Questions about a helical binder on a bacterial DUF2889 domain

What does this site ask of a binder? The target is a DUF2889 domain-containing protein from bacteria, and the chosen surface mixes two kinds of chemistry. Greasy side chains lie close to arginines, small polar residues and exposed backbone. A binder has to cover the first without leaving the second poorly matched.

The target's sequence: MTLQFLRNKVIEVEPRPDGDLSVSWRLTDDLLKAEIQLIVQPPELEIIEAEARLERYPPLSCRDASNLIKKVEGVSIGSGLRKILAGLLGGTVGCSILMDAVLESSNAVILHFTRPGIEAGETVADPDKKLAALRERLKTNPRLVRSCIAFQDESPIMAGLNL

The starting binder, a minibinder of 83 residues: SKEREKAIKEMKKLQKKFAKKADKKLAKEFSKTAKKSPNPEVRILLNALAFMVDDADDDDDNDPYLNFIIIILMEQTINILKQ

Co-folded model of the target and the binder:
């Protein structure tokens, strides 16, 4: 007998022909299979459709996922989202798995919209120019300085910046 | 146009505020600015910024990945306004 625990979490954002975004959030492991589908409508980023299916061992809590997830329809991804979702999906009558799924899906929608900015940077083939742009961002955004190991004073990225 | 120049000035002001402090007040400023923007691409990015800045304030960890994404989104918004 081979004991193996495997957990897969996959989040996909797909633009639809009408300009809306289809978001798929899936978590699968030995104890849990959770699937969330959202349709998000720009420019307000309103969740106009939400579906969920949840199977859990032991089969407790979150059994009404398909009913609970409908509460997020009409909510826009924007300021105050976490507080709104806590009120809709949190607490003793809610489902933390669904709340996490919607928040992570919302983050994926945001990341989808960073793609043009990332692609513009990727068209700069010269590694020295990419480094210079990153160093300029560090000069103008002190919140990044020392915020992670890559931006510590000892890092090669920080050489000569004296921030 | 005068409206475009005003929008760029407003975005640069928001960038300076983010450089100092990311809080729920700033997130509301992004949301308010989004409601005033006639450009749907700019509105998308400003609503995204409102979410990201608000969520960053709820998280006691200063996540450099999230901060970097916010910076990219603000630069992207300004670039669109300059077109």
């Amino acid at each position: 007998m081979t004991l193996q625990f495997l957990r897969n979490k996959v989040i996909e954002v797909e633009p639809r022909p009408d300009g809306d975004l289809s978001v798929s959030w899936r978590l699968t492991d030995d104890l849990l299979k959770a699937e969330i589908q959202l349709i998000v409508q720009p420019p307000e980023l309103e969740i106009i459709e939400a579906e969920a299916r949840l199977e859990r061992y032991p089969p407790l809590s979150c059994r009404d996922a398909s009913n609970l997830i409908k509460k997020v329809e009409g909510v826009s991804i924007g300021s105050g989202l976490r507080k709104i979702l806590a009120g809709l999906l949190g607490g003793t009558v809610g489902c933390s798995i669904l709340m996490d799924a919607v928040l992570e899906s919302s983050n994926a929608v945001i990341l989808h919209f960073t793609r043009p900015g990332i692609e513009a940077g990727e068209t700069v083939a010269d590694p020295d120019k990419k480094l210079a742009a990153l160093r300029e961002r560090l000069k103008t955004n002190p919140r990044l300085v020392r915020s992670c190991i890559a931006f510590q004073d000892e890092s090669p990225i920080m050489a000569g910046l004296n921030l | 146009s005068k409206e475009r120049e005003k929008a760029i000035k407003e975005m640069k002001k928001l960038q300076k505020k983010f450089a100092k402090k990311a809080d729920k007040k700033l997130a509301k400023e992004f949301s308010k600015t989004a409601k005033k923007s006639p450009n749907p691409e700019v509105r998308i990015l400003l609503n995204a910024l409102a979410f990201m800045v608000d969520d960053a304030d709820d998280d006691d960890d200063n996540d450099p990945y999230l901060n970097f994404i916010i910076i990219i989104l603000m630069e992207q918004t300004i670039n669109i306004l300059k077109q």

How far can the answers be trusted? Structures and binding outcomes alike are computed, not measured, and they may be wrong. Each mutant below is compared with the best design so far, called the baseline.

Compare the A27V + D54A mutant with the baseline: which is predicted to bind the target more tightly? The baseline is, so it stays. The binder's Asp54, on helix 3, hydrogen-bonds to the target's Ser79 and to the backbone of Gly80; Ala54 keeps no steady contact. On helix 2, Val27 gains packing against Ser79, and the binder's Ser31 gains a hydrogen bond there. Losing Asp54's polar contacts may outweigh these gains, though the two swaps are not separated.

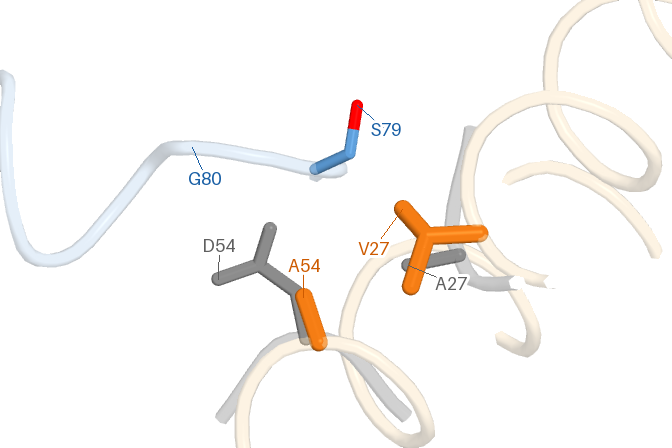
Close-up of D54A and A27V near the target's Ser79 and Gly80, with old side chains gray, new ones orange and the target's residues blue. Throughout, dashed lines are the polar contacts of just the one model drawn; the text counts only contacts that most of the models share.

Might the A27L + I71R + Q76R mutant be expected to bind the target more poorly? Yes, much more poorly, and the baseline is unchanged. On helix 4 of the baseline, Ile71 packs against the target's Asn141 and Leu144, while Gln76 hydrogen-bonds to the backbone of Phe113 and touches Gly117. The mutant's placement is too uncertain to read its new contacts. One plausible reason is that two added positive charges suit a surface already rich in arginine badly, but Leu27 came along too.

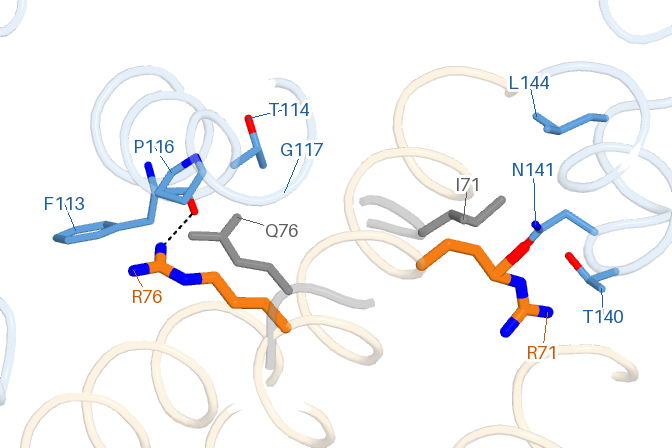
Close-up of I71R and Q76R with the target's Phe113, Thr114, Pro116, Gly117, Thr140, Asn141 and Leu144.

Which better describes the K28Y + I44V mutant: a predicted stronger binder than the baseline, or a weaker one? Neither; the two look equivalent, and the baseline stays. Residue 44, on helix 3, sits against the target's Pro42, Pro43 and Phe113, and Val44 keeps all three contacts. Residue 28, on helix 2, only grazes Ser79 before and after. Valine is a little smaller than isoleucine but just as greasy, which probably explains why it is tolerated.

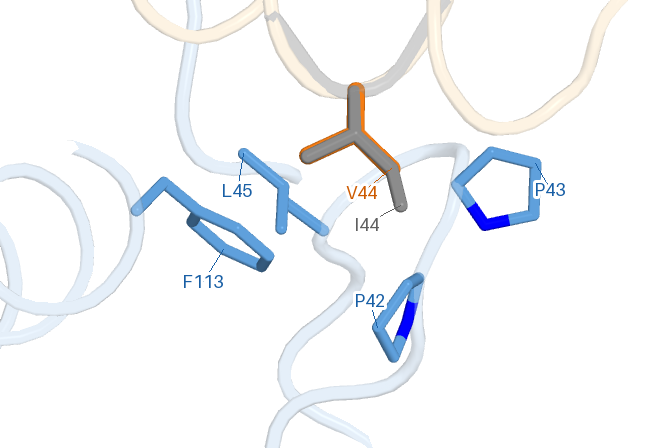
Close-up of I44V with the target's Pro42, Pro43, Leu45 and Phe113.

Could D55E + I72T weaken the predicted interaction with the target? Unlikely; the mutant should bind better, and it becomes the new baseline. On helix 3, Glu55 keeps the salt bridge that Asp55 makes with the target's Arg82. On helix 4, Ile72 has only a slight contact with Arg137, whereas Thr72 packs against Thr114 and Gly117 and hydrogen-bonds to Arg137. A small polar side chain seems to suit this spot, although the pair was tried together.

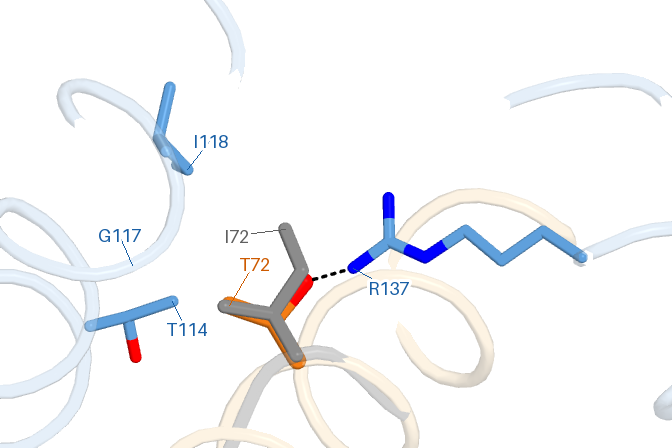
Close-up of I72T with the target's Thr114, Gly117, Ile118 and Arg137.

Compare the K21T + A50H + F68L mutant with the baseline: which is predicted to bind the target more tightly? The baseline, by a wide margin, so it is kept. Its Ala50, on helix 3, packs against the target's Ser79, and its Phe68, on helix 4, covers Leu134, Arg137, Leu144 and Phe151. Lys21, in a loop, makes only light contact with Arg143. No dependable arrangement emerges for the mutant. Histidine is much bulkier than alanine and may not fit at 50, but nothing here isolates it.

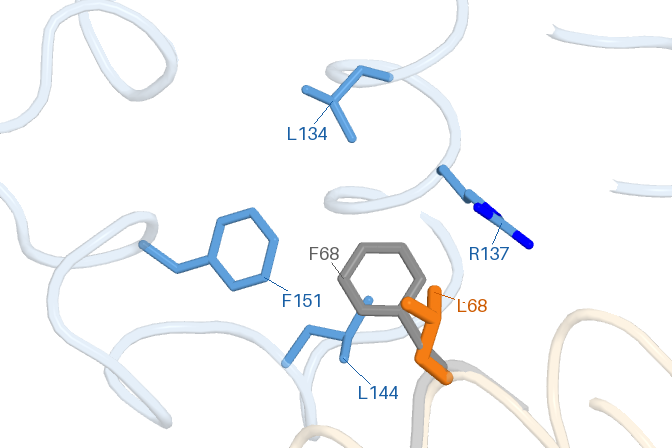
Close-up of F68L with the target's Leu134, Arg137, Leu144 and Phe151.

Might the R43K + L45F mutant be expected to bind the target more poorly? No; predicted binding is about the same, and the baseline stands. Both residues are on helix 3. Lys43 still packs against the target's Pro43 but loses Arg43's salt bridge with Glu44. Phe45 packs against Phe113, which Leu45 hardly reaches. The aromatic contact may offset the lost salt bridge, or neither may matter much.

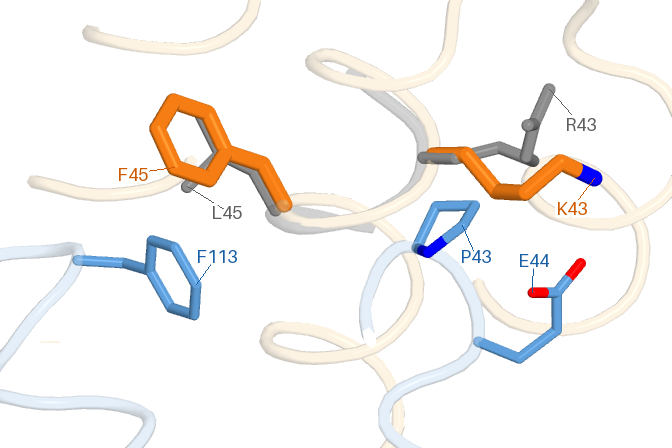
Close-up of R43K and L45F with the target's Pro43, Glu44 and Phe113.

Which better describes the A19S + K28R + F68L mutant: a predicted stronger binder than the baseline, or a weaker one? Neither; it should bind equivalently, and the baseline stays. Leu68 keeps only the contact with the target's Leu144 out of the four that Phe68 makes. Ser19, on helix 1, lies as loosely against Thr140, Pro142 and Arg143 as Ala19 does, and Arg28 still only brushes Ser79. Leucine remains hydrophobic, which may be enough at 68. It also makes F68L a less likely culprit in the mutant with A50H.

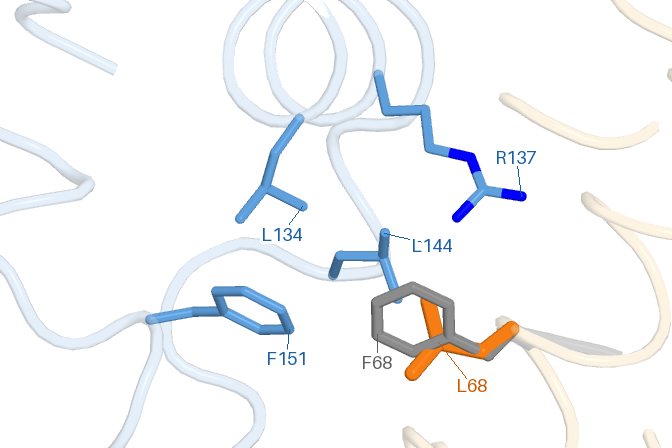
Close-up of F68L, here alongside A19S and K28R, with the target's Leu134, Arg137, Leu144 and Phe151.

Could A48Y + L73E + Q76W weaken the predicted interaction with the target? Yes, it likely weakens it severely, and the baseline is retained. Ala48, on helix 3, packs against the target's Ile110. On helix 4, Leu73 packs against Thr114, and Gln76 holds the backbone of Phe113 and touches Gly117. The model cannot place this mutant with confidence. Tyrosine and tryptophan add bulk while glutamate puts charge where a greasy side chain was; any of these could be at fault.

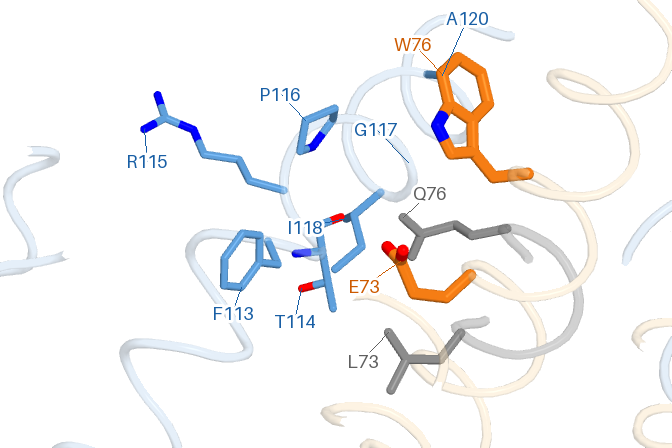
Close-up of Q76W and L73E with the target's Phe113, Thr114, Arg115, Pro116, Gly117, Ile118 and Ala120.

Compare the F51W + N67Q + Q76R mutant with the baseline: which is predicted to bind the target more tightly? The baseline does, and it remains. Trp51, on helix 3, keeps Phe51's contacts with the target's Ile77, Gly78, Leu81, Ser106 and Ile110, and adds Asn107. Gln67, on helix 4, gains a hydrogen bond to Arg143 and packing on Leu144. Arg76, however, gives up the hydrogen bond to Phe113's backbone and the contact with Gly117, touching Pro116 instead. That loss is a reasonable suspect, not a proven one.

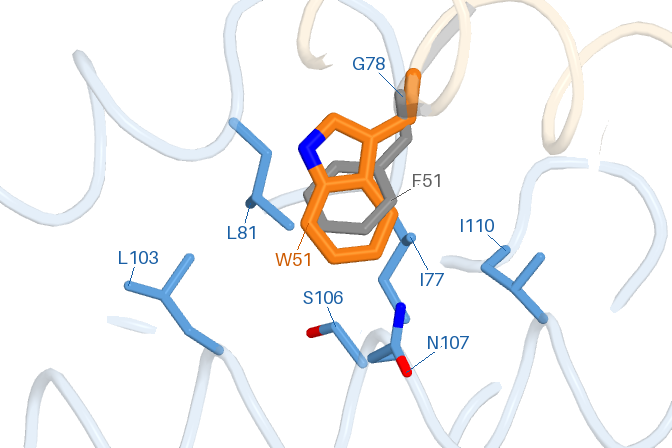
Close-up of F51W with the target's Ile77, Gly78, Leu81, Leu103, Ser106, Asn107 and Ile110.

Might the F18L + D58L mutant be expected to bind the target more poorly? No; binding should be similar, and the baseline does not change. Phe18, on helix 1, packs against the target's Arg143, while Leu18 barely meets it. Asp58, on helix 3, has no steady contact, and Leu58 only skims Arg82. Both positions seem to contribute little in these forms.

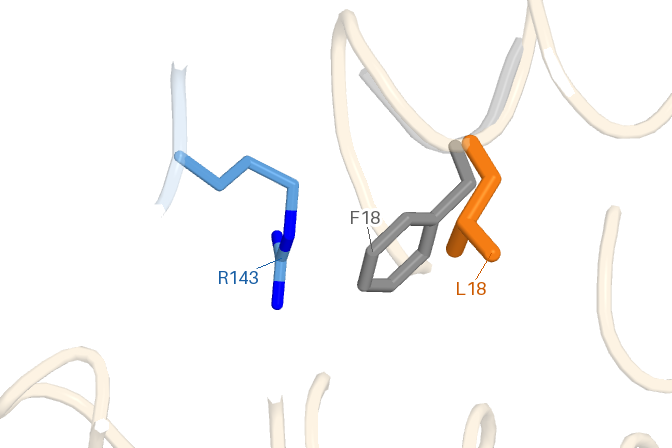
Close-up of F18L with the target's Arg143.

Which better describes the R43K + P64G mutant: a predicted stronger binder than the baseline, or a weaker one? Neither; the two appear equal, and the baseline stays. Lys43 again keeps Pro43 and loses the salt bridge with the target's Glu44. Gly64, at helix 4, makes weaker contact with Ser147 than Pro64 does. Nearby, the binder's Asn62 loses its hydrogen bond to Arg143, but Asn67 gains one to that residue's backbone. Such trade-offs may explain the even result.

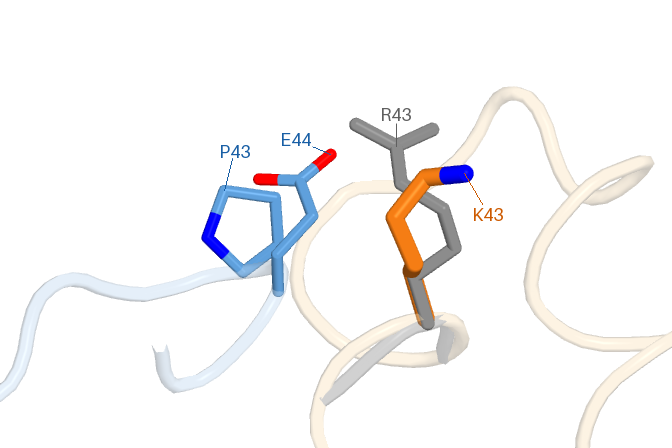
Close-up of R43K with the target's Pro43 and Glu44.

Could S31M + A50G weaken the predicted interaction with the target? Yes, it likely does, so the baseline is kept. Gly50 only lightly touches the target's Gly78 and Ser79, where Ala50 packs against Ser79. Met31, on helix 2, does no more with Ser79 than Ser31 did. Contacts by Phe18, Pro64 and Phe68 also fall away. Glycine's missing side chain may cost packing, but Met31 could share the blame.

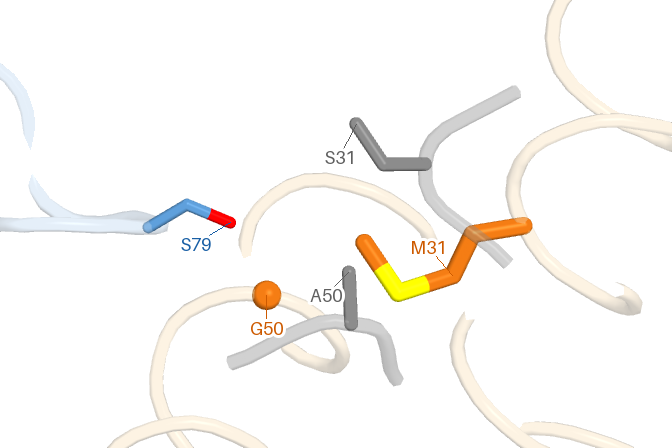
Close-up of A50G and S31M near the target's Ser79, with the old binder laid onto the new pose.

Compare the N47L + Q76M mutant with the baseline: which is predicted to bind the target more tightly? Neither; they look equivalent, and the baseline holds. Asn47, on helix 3, hydrogen-bonds to the backbone of the target's Pro43; Leu47 packs against Glu44 instead. Met76 drops Gln76's hydrogen bond to Phe113's backbone but packs against Thr114, Pro116 and Gly117. Wider hydrophobic contact may make up for the lost polar ones.

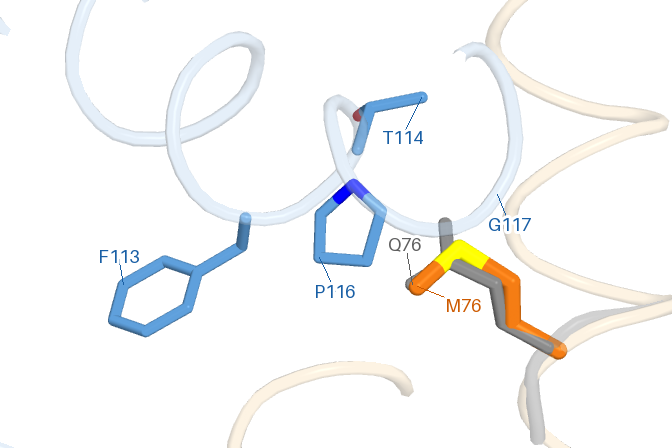
Close-up of Q76M with the target's Phe113, Thr114, Pro116 and Gly117.

Might the A19N + R43K + D58Y mutant be expected to bind the target more poorly? No; it should bind better, and its three swaps join the baseline. Asn19 hydrogen-bonds to the target's Asn141 and to the backbone of Arg143, and packs against Asn141, Pro142 and Arg143, where Ala19 has only loose contacts. Tyr58 packs against Arg82, which Asp58 does not steadily touch. Lys43 keeps Pro43 without the salt bridge to Glu44. The new contacts at 19 and 58 probably help, though their shares are unknown.

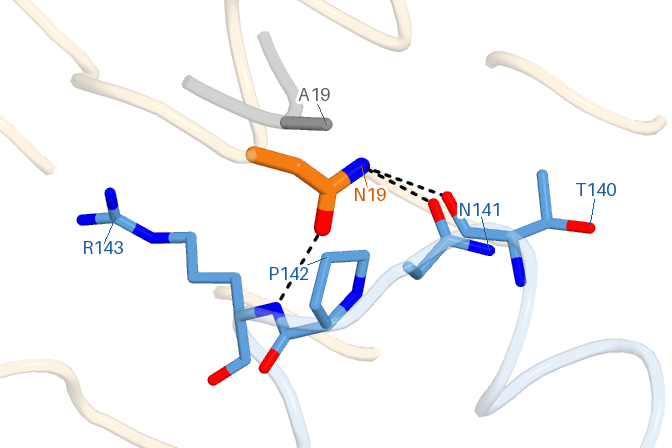
Close-up of A19N with the target's Thr140, Asn141, Pro142 and Arg143.

Which better describes the A27S + M52F mutant: a predicted stronger binder than the baseline, or a weaker one? A weaker one, so the baseline stays. Yet Ser27 gains a hydrogen bond to the target's Ser79, and Phe52, on helix 3, extends Met52's contact with Ile110 to Asn107 and Leu111. The contacts do not explain this result.

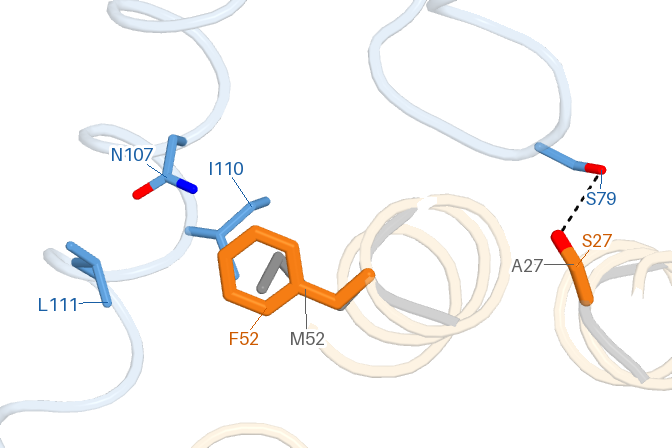
Close-up of M52F and A27S with the target's Ser79, Asn107, Ile110 and Leu111.

Could F51H + E55L weaken the predicted interaction with the target? Yes, it likely weakens it, and the baseline is unchanged. His51 keeps most of Phe51's contacts and gains a hydrogen bond to the target's Asn107, but loses Ser106. Leu55 gives up Glu55's salt bridge with Arg82 for a faint touch. Losing the charge partner for Arg82 is a likely cost, with His51 a possible contributor.

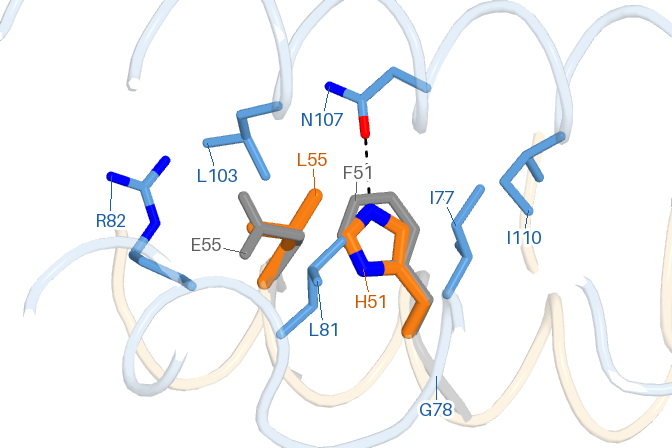
Close-up of F51H and E55L with the target's Ile77, Gly78, Leu81, Arg82, Leu103, Asn107 and Ile110.

Compare the F51H + I71Q mutant with the baseline: which is predicted to bind the target more tightly? The baseline does, by a large margin, and it stays. His51 makes the same exchange as before. Gln71 hydrogen-bonds to the target's Thr140 and Asn141 but loses Ile71's packing against Arg137 and Leu144. The binder's Asn19 also loses its hydrogen bonds. Polar glutamine may be a poor substitute for greasy isoleucine here, though His51 is present too.

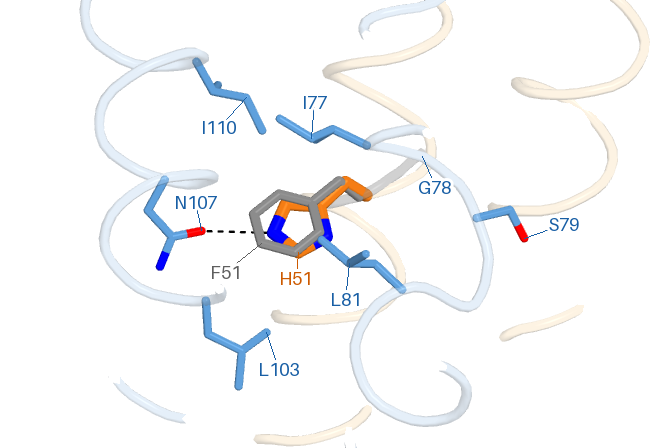
Close-up of F51H with the target's Ile77, Gly78, Ser79, Leu81, Leu103, Asn107 and Ile110.

Might the F68M + Q76M mutant be expected to bind the target more poorly? No; it should bind better, and it becomes the baseline. In the preceding baseline Phe68 packs only against the target's Ile118; Met68 packs against Arg137 and Leu144. Met76 gives up the hydrogen bond to Phe113's backbone, keeps Thr114 and Gly117, and adds Pro116. The binder's Ile69 also gains Thr114. Added hydrophobic packing is a plausible reason, shared between the two swaps.

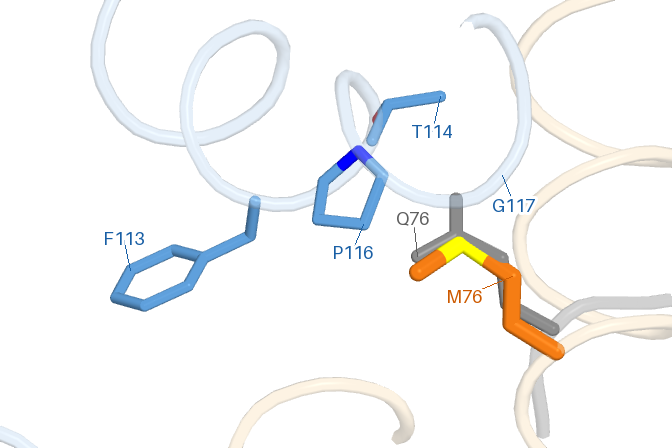
Close-up of Q76M with the target's Phe113, Thr114, Pro116 and Gly117.

Which design is the overall best? It is this last one, carrying A19N, R43K, D55E, D58Y, F68M, I72T and Q76M, and it is predicted to bind far better than the start.

The final binder: SKEREKAIKEMKKLQKKFNKKADKKLAKEFSKTAKKSPNPEVKILLNALAFMVDEADYDDDNDPYLNMIIITLMEMTINILKQ

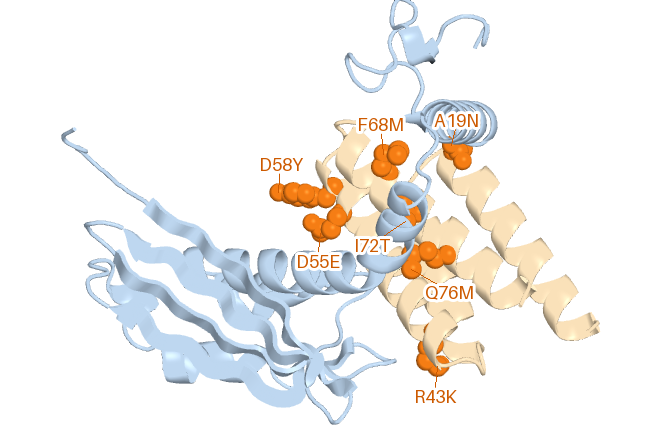
The whole final complex, with the target pale blue, the binder pale orange and the side chains that differ from the start shown as orange spheres.

What, then, does this target want from a binder? The predictions favor a greasy core on helices 3 and 4. Phe51 fills the area around the target's Ile77, Leu81 and Ile110, and mutants with Trp or His there all fare worse, always with other swaps present. Ile71 should stay hydrophobic, since the mutants with Arg or Gln fall far behind. Ala48 and Ala50 are best left small: Tyr48, His50 and even Gly50 appear only in weaker mutants.

Around that core, the predictions favor matched polar contacts: an acid at 55 for Arg82, Asp54 near Ser79 and Gly80, and Asn19 beside Asn141 and Arg143. Thr72 and Tyr58 come with gains but are not proven alone. Position 76 accepts Gln or Met, while Arg and Trp there occur only in losing mutants. Some places are forgiving: Lys43 works despite losing a salt bridge, and Val44 matches Ile44.

What should be avoided? Chiefly, charge or excess bulk in the packed core, and trading away Arg82's acidic partner. A new contact is no guarantee either, as A27S + M52F shows.